Biochemist: Which surface does this nanobody cover on its target, an ArnR1-like winged helix-turn-helix domain-containing protein from Archaeoglobus?

The target is: MAEMRRSKIEIMAEILQTCSGNGVNITKIVYRVNLNSKVAQDYINCLLKEGFIEPVTDGKRTKYRTTEKGREFIQKFSEIEEDLQALKNAVENSIF

The starting nanobody is: EVQLVESGGGLVQAGGSLRLSCVASGIWSEFNVLAWYRQPPGNERDWVATIIGVYKLYADSVKGRFTVSRDNAKNTLYLQMNSLEPEDTATYYCWDENRDIWGQGTLVTVSS

Backbone model:
Amino acid sequence: MAEMRRSKIEIMAEILQTCSGNGVNITKIVYRVNLNSKVAQDYINCLLKEGFIEPVTDGKRTKYRTTEKGREFIQKFSEIEEDLQALKNAVENSIF
Amino acid sequence: EVQLVESGGGLVQAGGSLRLSCVASGIWSEFNVLAWYRQPPGNERDWVATIIGVYKLYADSVKGRFTVSRDNAKNTLYLQMNSLEPEDTATYYCWDENRDIWGQGTLVTVSS
């Protein structure tokens, strides 16, 4: 089986997707994105600093919610991935 | 082991101001999640404010009156309380969410 490694940008996009809507706590991010707690915290800190997620709370543990900036990034990232797949397919179908 | 110690509570007249402090024995990073809670007499502990990095979050009941801040050089979390009301009477606790540790609390009494 081929070894699979996600890029840091792919991991950030997964976190942004996971935090869409009303937001989620770090435990859910760790579980759904398949990270350890230290690594997850590092990504969360980066995304907070750059304004891709924001904290929200209602008196429970802090949740993280994807911002409008983060949603725009997910959209752009998805469009780029579609174009890259199309180019990859074109290359693979070429005689040479 | 990190410990938190609150101070600055006391008796104040309605309309007055107090500043609470919470000093940590350890070091806080910029993105530690730090919060103030309060427990009114005979009631459950209620969330007051949270600070993480540049983000400051407040309960509706204290917005515009309370300000949370921190001084990382002193490992100190602050709560500036203005325009105090008798309903603000409570024991105030600081919380480090990342470590899940609480201070012992500081009593604030607001007289009418």

Structural biologist: It covers one side of a helix, around the target's Asn45, Leu48 and Lys49, and the neighbouring strands and loop, from Ile53 to Thr62. Numbering runs sequentially along each chain, not by an antibody scheme. Every structure and change in binding here is predicted, and none is measured.

Biochemist: In the first round, does Y55L in CDR2 give the target a stronger partner than the starting design?

Structural biologist: No, a far weaker one is predicted. The binder's Tyr55 rests against the target's Leu48, Glu54 and Pro55 and hydrogen-bonds to the backbone of Leu48 and Ile53. With leucine, no reliable binding arrangement emerges, perhaps because it cannot replace the broad ring. The start remains our working design, the best so far.

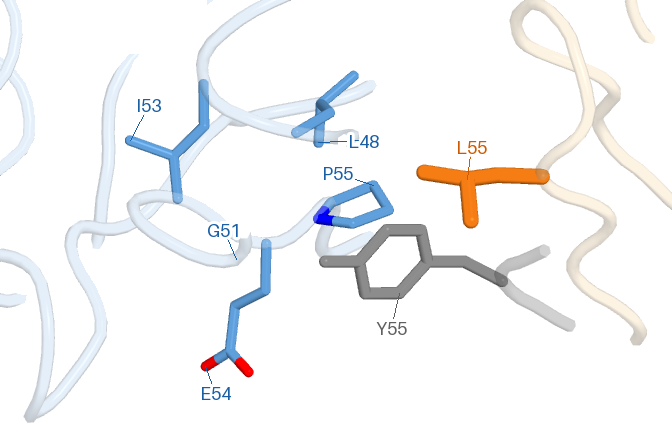
Y55L near the target's Leu48, Ile53, Glu54 and Pro55, with the old side chain gray, the new one orange and target residues blue. Dashes in these pictures mark polar contacts in a single prediction; the text counts only contacts that most of the models share.

Biochemist: Does F31Y in CDR1 leave the target bound more firmly?

Structural biologist: No, about as firmly, by the prediction. Tyrosine lies against the target's Asn45, Leu48 and Lys49 just as phenylalanine does, and its hydroxyl finds no partner. Phe31 stays.

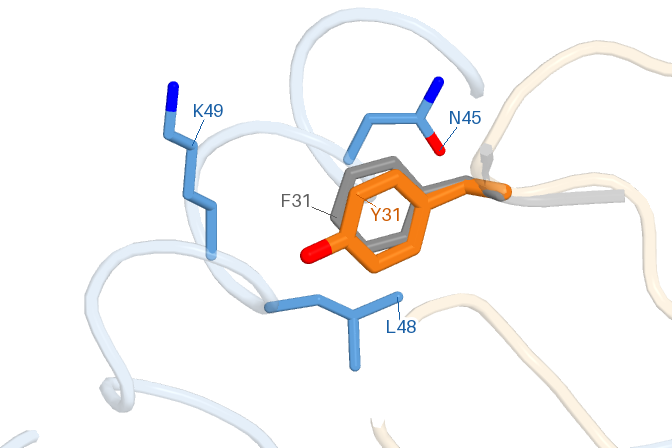
F31Y beside the target's Asn45, Leu48 and Lys49.

Biochemist: Is binding preserved, improved or reduced following L57F in CDR2?

Structural biologist: Predicted binding improves, and the edit joins the working design. Like leucine, phenylalanine covers the target's Pro55, Val56 and Thr57, but its neighbours adjust. The binder's Val33 now meets Thr62, its Thr50 meets Thr57, and its Trp47 trades Thr57 for Asp58. The larger ring probably seats the binder better, even though Tyr55 loses its hydrogen bonds to the target's backbone.

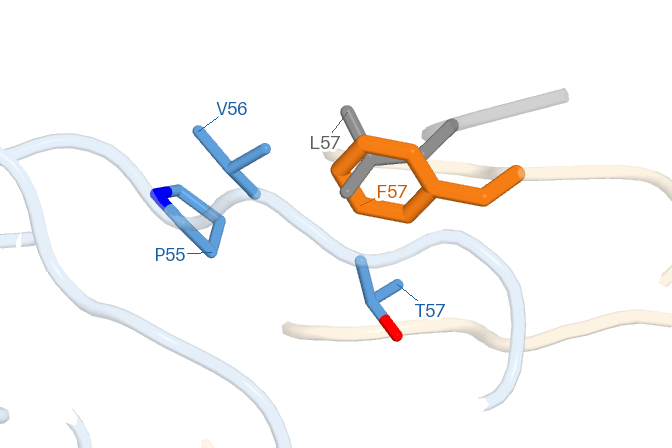
L57F beside the target's Pro55, Val56 and Thr57.

Biochemist: Is the interaction likely to be reinforced by Y55Q?

Structural biologist: No, it is predicted to be badly undermined. The working design's Tyr55 contacts the target's Glu54 and Pro55, while glutamine keeps only Pro55. The binder's Trp47 regains Thr57, but that apparently cannot make up for losing the ring.

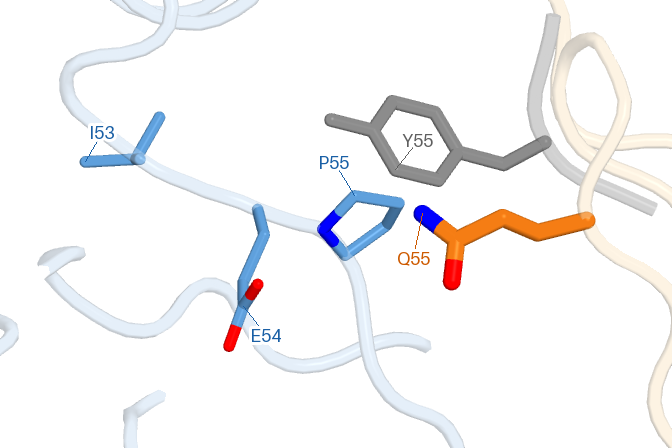
Y55Q near the target's Ile53, Glu54 and Pro55.

Biochemist: Does F31L strengthen the binder's hold?

Structural biologist: No, modelled binding gets much weaker. Leucine still reaches the target's Asn45, Leu48 and Lys49, although the binder's Val33 loses Thr62. Such similar contacts hardly explain so large a drop. Possibly a flat ring fits this helix better than a branched chain.

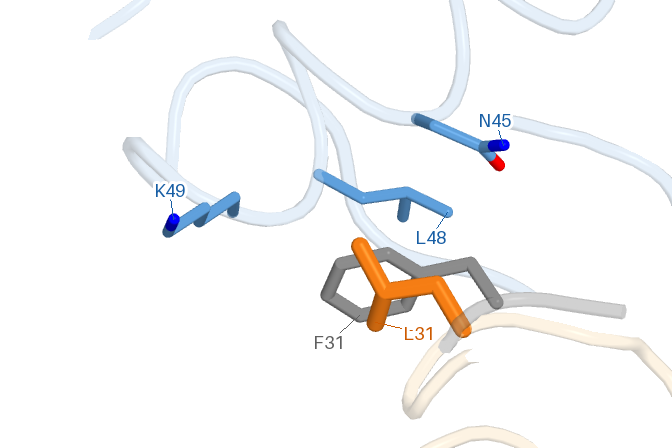
F31L beside the target's Asn45, Leu48 and Lys49.

Biochemist: Would T50D in CDR2 make a stronger partner?

Structural biologist: No, a much weaker one in the prediction. The binder's Thr50 sits against the target's Thr57, and with aspartate the complex cannot be placed with any certainty. Burying a charge without a partner may be the cost.

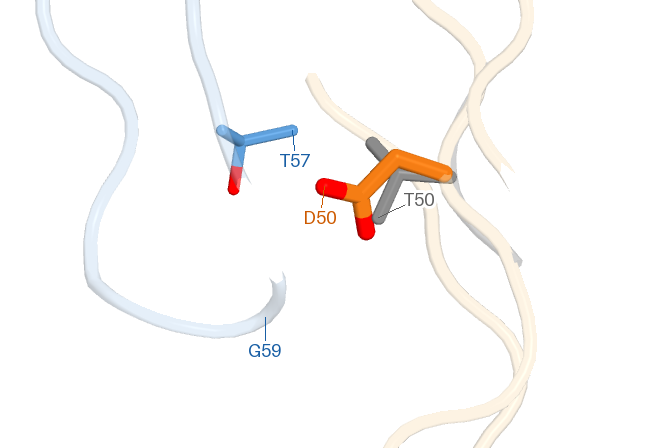
T50D, laid onto the earlier design's pose, near the target's Thr57 and Gly59.

Biochemist: Is the target held more firmly with F31V?

Structural biologist: No, less firmly, as modelled. Valine keeps the target's Asn45 and Leu48 but falls short of Lys49. That fits a preference for a ring, though the contacts don't say why valine suffers less than leucine.

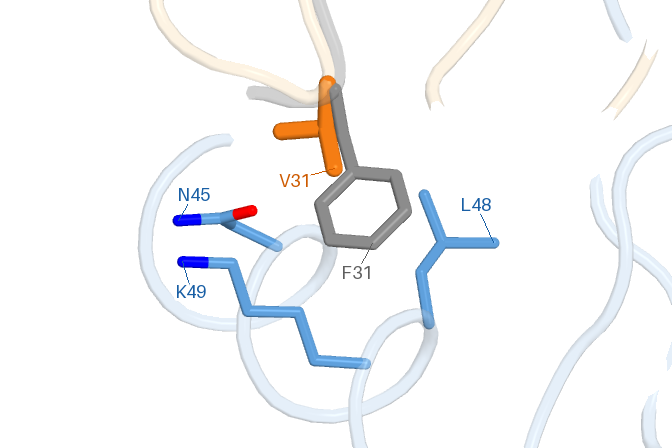
F31V near the target's Asn45, Leu48 and Lys49.

Biochemist: Does S29T in CDR1 preserve, improve or reduce binding?

Structural biologist: It reduces predicted binding. The binder's Ser29 only grazes the target's Asn45, threonine makes no consistent contact, and the binder's Val33 loses Thr62. The added methyl may disturb the loop, but that is a guess. The working design still carries only L57F.

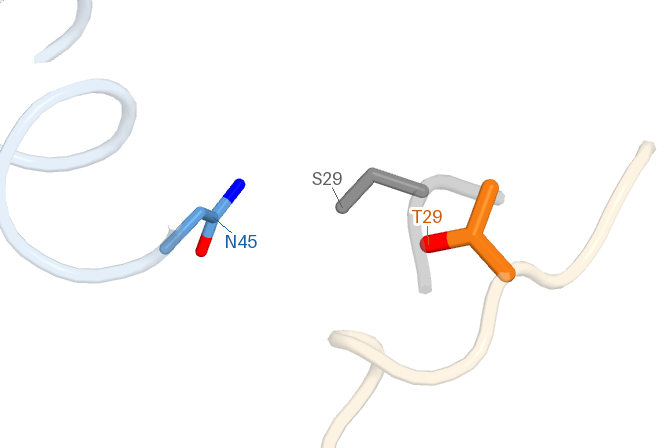
S29T near the target's Asn45.

Biochemist: Is N98W in CDR3 likely to reinforce the interaction?

Structural biologist: Yes, the prediction has it reinforced, and the edit is carried forward. The binder's Asn98 offers just a hydrogen bond to the target's Gln41. Tryptophan bonds to Gln41 through its own backbone, spreads across Gln41, Ile44 and Asn45, and hydrogen-bonds to Tyr64. The backbone of the binder's Phe31 also gains a bond to Asn45. The indole seems to suit this patch by combining a wide nonpolar face with a polar NH.

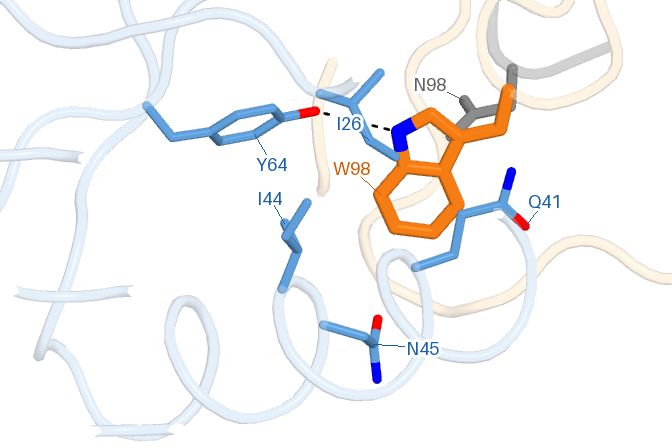
N98W among the target's Ile26, Gln41, Ile44, Asn45 and Tyr64.

Biochemist: Does F31W tighten the binder's grip?

Structural biologist: No, computed binding weakens. Tryptophan covers the target's Asn45, Leu48 and Lys49 too, but the backbone bond to Asn45 disappears. So do the bond from the binder's Trp98 to Gln41 and a salt bridge from its Glu30 to Lys49. The double ring probably takes up too much room.

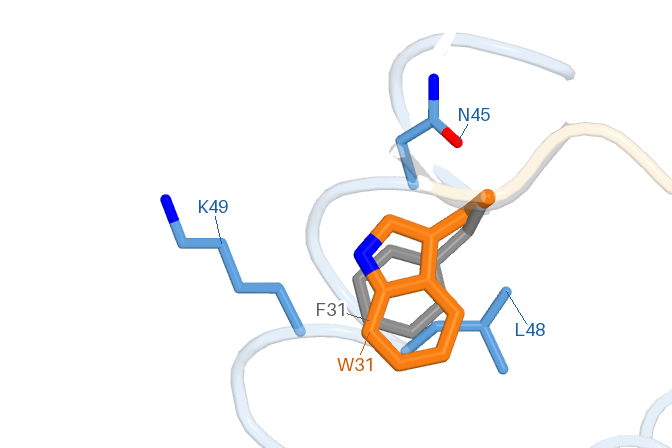
F31W beside the target's Asn45, Leu48 and Lys49.

Biochemist: Does W98V offer the target a stronger partner than the working design?

Structural biologist: No, a far weaker one is expected. Valine merely brushes the target's Gln41, giving up Ile44, Asn45 and Tyr64. The binder's Glu30 salt bridge and Phe31 backbone bond also go, which suggests that Trp98 helps steady CDR1 against the helix.

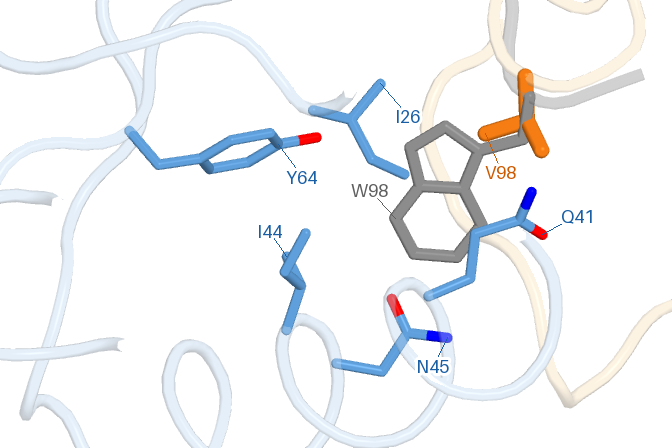
W98V near the target's Gln41, Ile44, Asn45 and Tyr64.

Biochemist: I'm curious whether F57Y leaves the target bound more firmly.

Structural biologist: No, about equally firmly in the model. Tyrosine keeps the target's Pro55 and Thr57 and adds a hydrogen bond to the Pro55 backbone. However, it loses Val56, and the binder's Asp100 loses its salt bridge to Arg61. Gains and losses seem to cancel, so Phe57 stays.

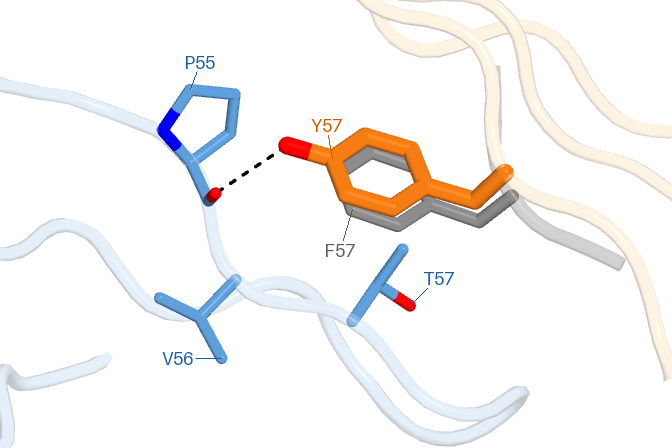
F57Y beside the target's Pro55, Val56 and Thr57.

Biochemist: After D100E in CDR3, is binding preserved, improved or reduced?

Structural biologist: Improved, according to the prediction, so Glu100 joins Phe57 and Trp98 in the working design. Both aspartate and glutamate form a salt bridge with the target's Arg61, so the contacts alone don't explain the gain. The longer side chain may reach the arginine with less strain.

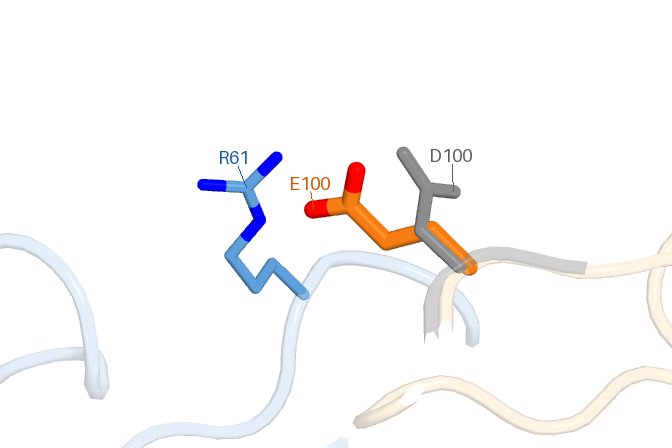
D100E beside the target's Arg61.

Biochemist: Is going back with F57L likely to reinforce the interaction?

Structural biologist: No, it is expected to undermine it severely. Leucine still touches the target's Pro55, Val56 and Thr57. But the binder's Val33 loses Thr62, its Trp47 slips from Asp58 back to Thr57, and its Phe31 loses the bond to Asn45. This partly reverses the earlier adjustment, supporting the idea that the ring helps seat the whole binder.

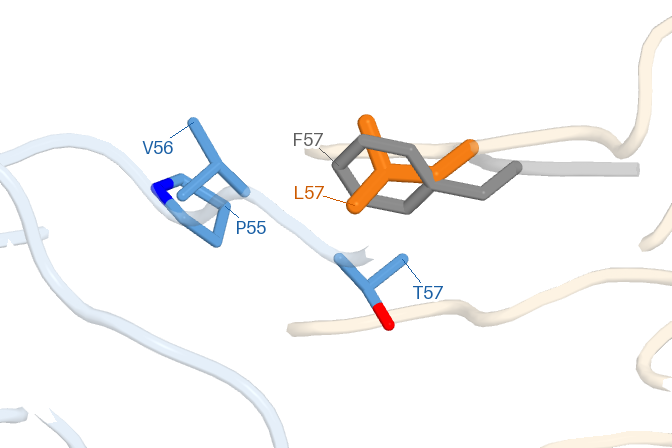
F57L beside the target's Pro55, Val56 and Thr57.

Biochemist: Does Y55R strengthen the hold on the target?

Structural biologist: No, predicted binding becomes far weaker. Tyrosine lies against the target's Glu54 and Pro55, whereas arginine yields no dependable model of the complex, despite the nearby negative charge. Leucine, glutamine and arginine all lack the aromatic ring, which is probably what this site needs.

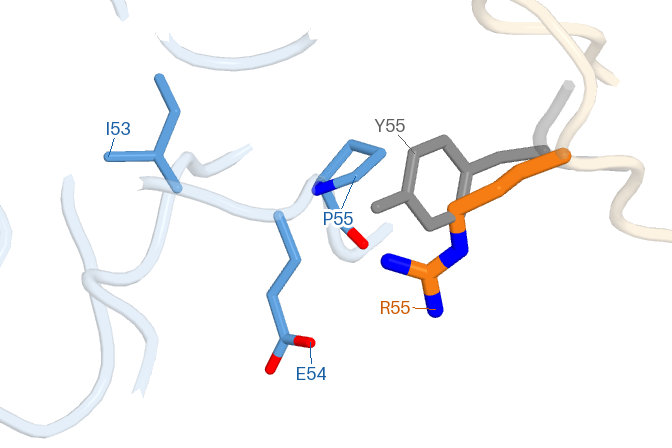
Y55R, laid onto the earlier design's pose, near the target's Ile53, Glu54 and Pro55.

Biochemist: Could you check whether E30Y in CDR1 makes a stronger partner?

Structural biologist: It is predicted to make a weaker one. The binder's Glu30 pairs with the target's Lys49, while tyrosine only skims Asn45, and the binder's Trp98 loses its contact with Asn45. A charge seems more useful here than a ring.

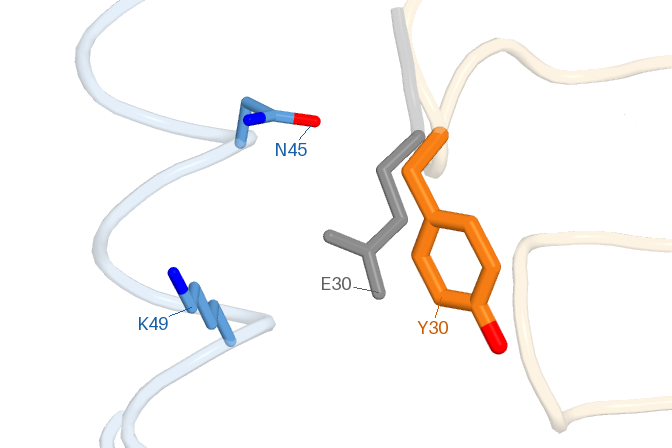
E30Y near the target's Asn45 and Lys49.

Biochemist: Which design comes out best overall?

Structural biologist: The one carrying L57F+N98W+D100E. It is predicted to bind far better than the start, and its interface is modelled with confidence.

Its sequence is: EVQLVESGGGLVQAGGSLRLSCVASGIWSEFNVLAWYRQPPGNERDWVATIIGVYKFYADSVKGRFTVSRDNAKNTLYLQMNSLEPEDTATYYCWDEWREIWGQGTLVTVSS

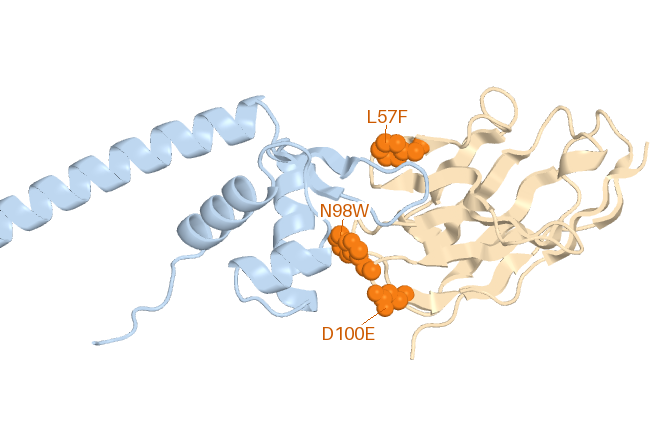
The final complex, with the target pale blue, the binder pale orange and the side chains that differ from the start as orange spheres.

Biochemist: So what does this target want from a binder?

Structural biologist: The predictions favor well-sized aromatic side chains, supported by acidic ones. On the helix, they favor tryptophan at binder position 98, against the target's Gln41, Ile44 and Asn45, and phenylalanine or tyrosine at 31, over Asn45, Leu48 and Lys49. Around the target's Pro55, they favor tyrosine at binder position 55 and phenylalanine or tyrosine at 57. Glutamates at 30 and 100 pair with the target's Lys49 and Arg61. The binder's Tyr37 and Glu97 also hydrogen-bond to the target's Gly59 and Thr62, respectively, though no edit tests them.

The predictions argue against replacing those rings with nonaromatic side chains, enlarging 31 to tryptophan, putting aspartate at 50 or threonine at 29, and trading the charge at 30 for tyrosine.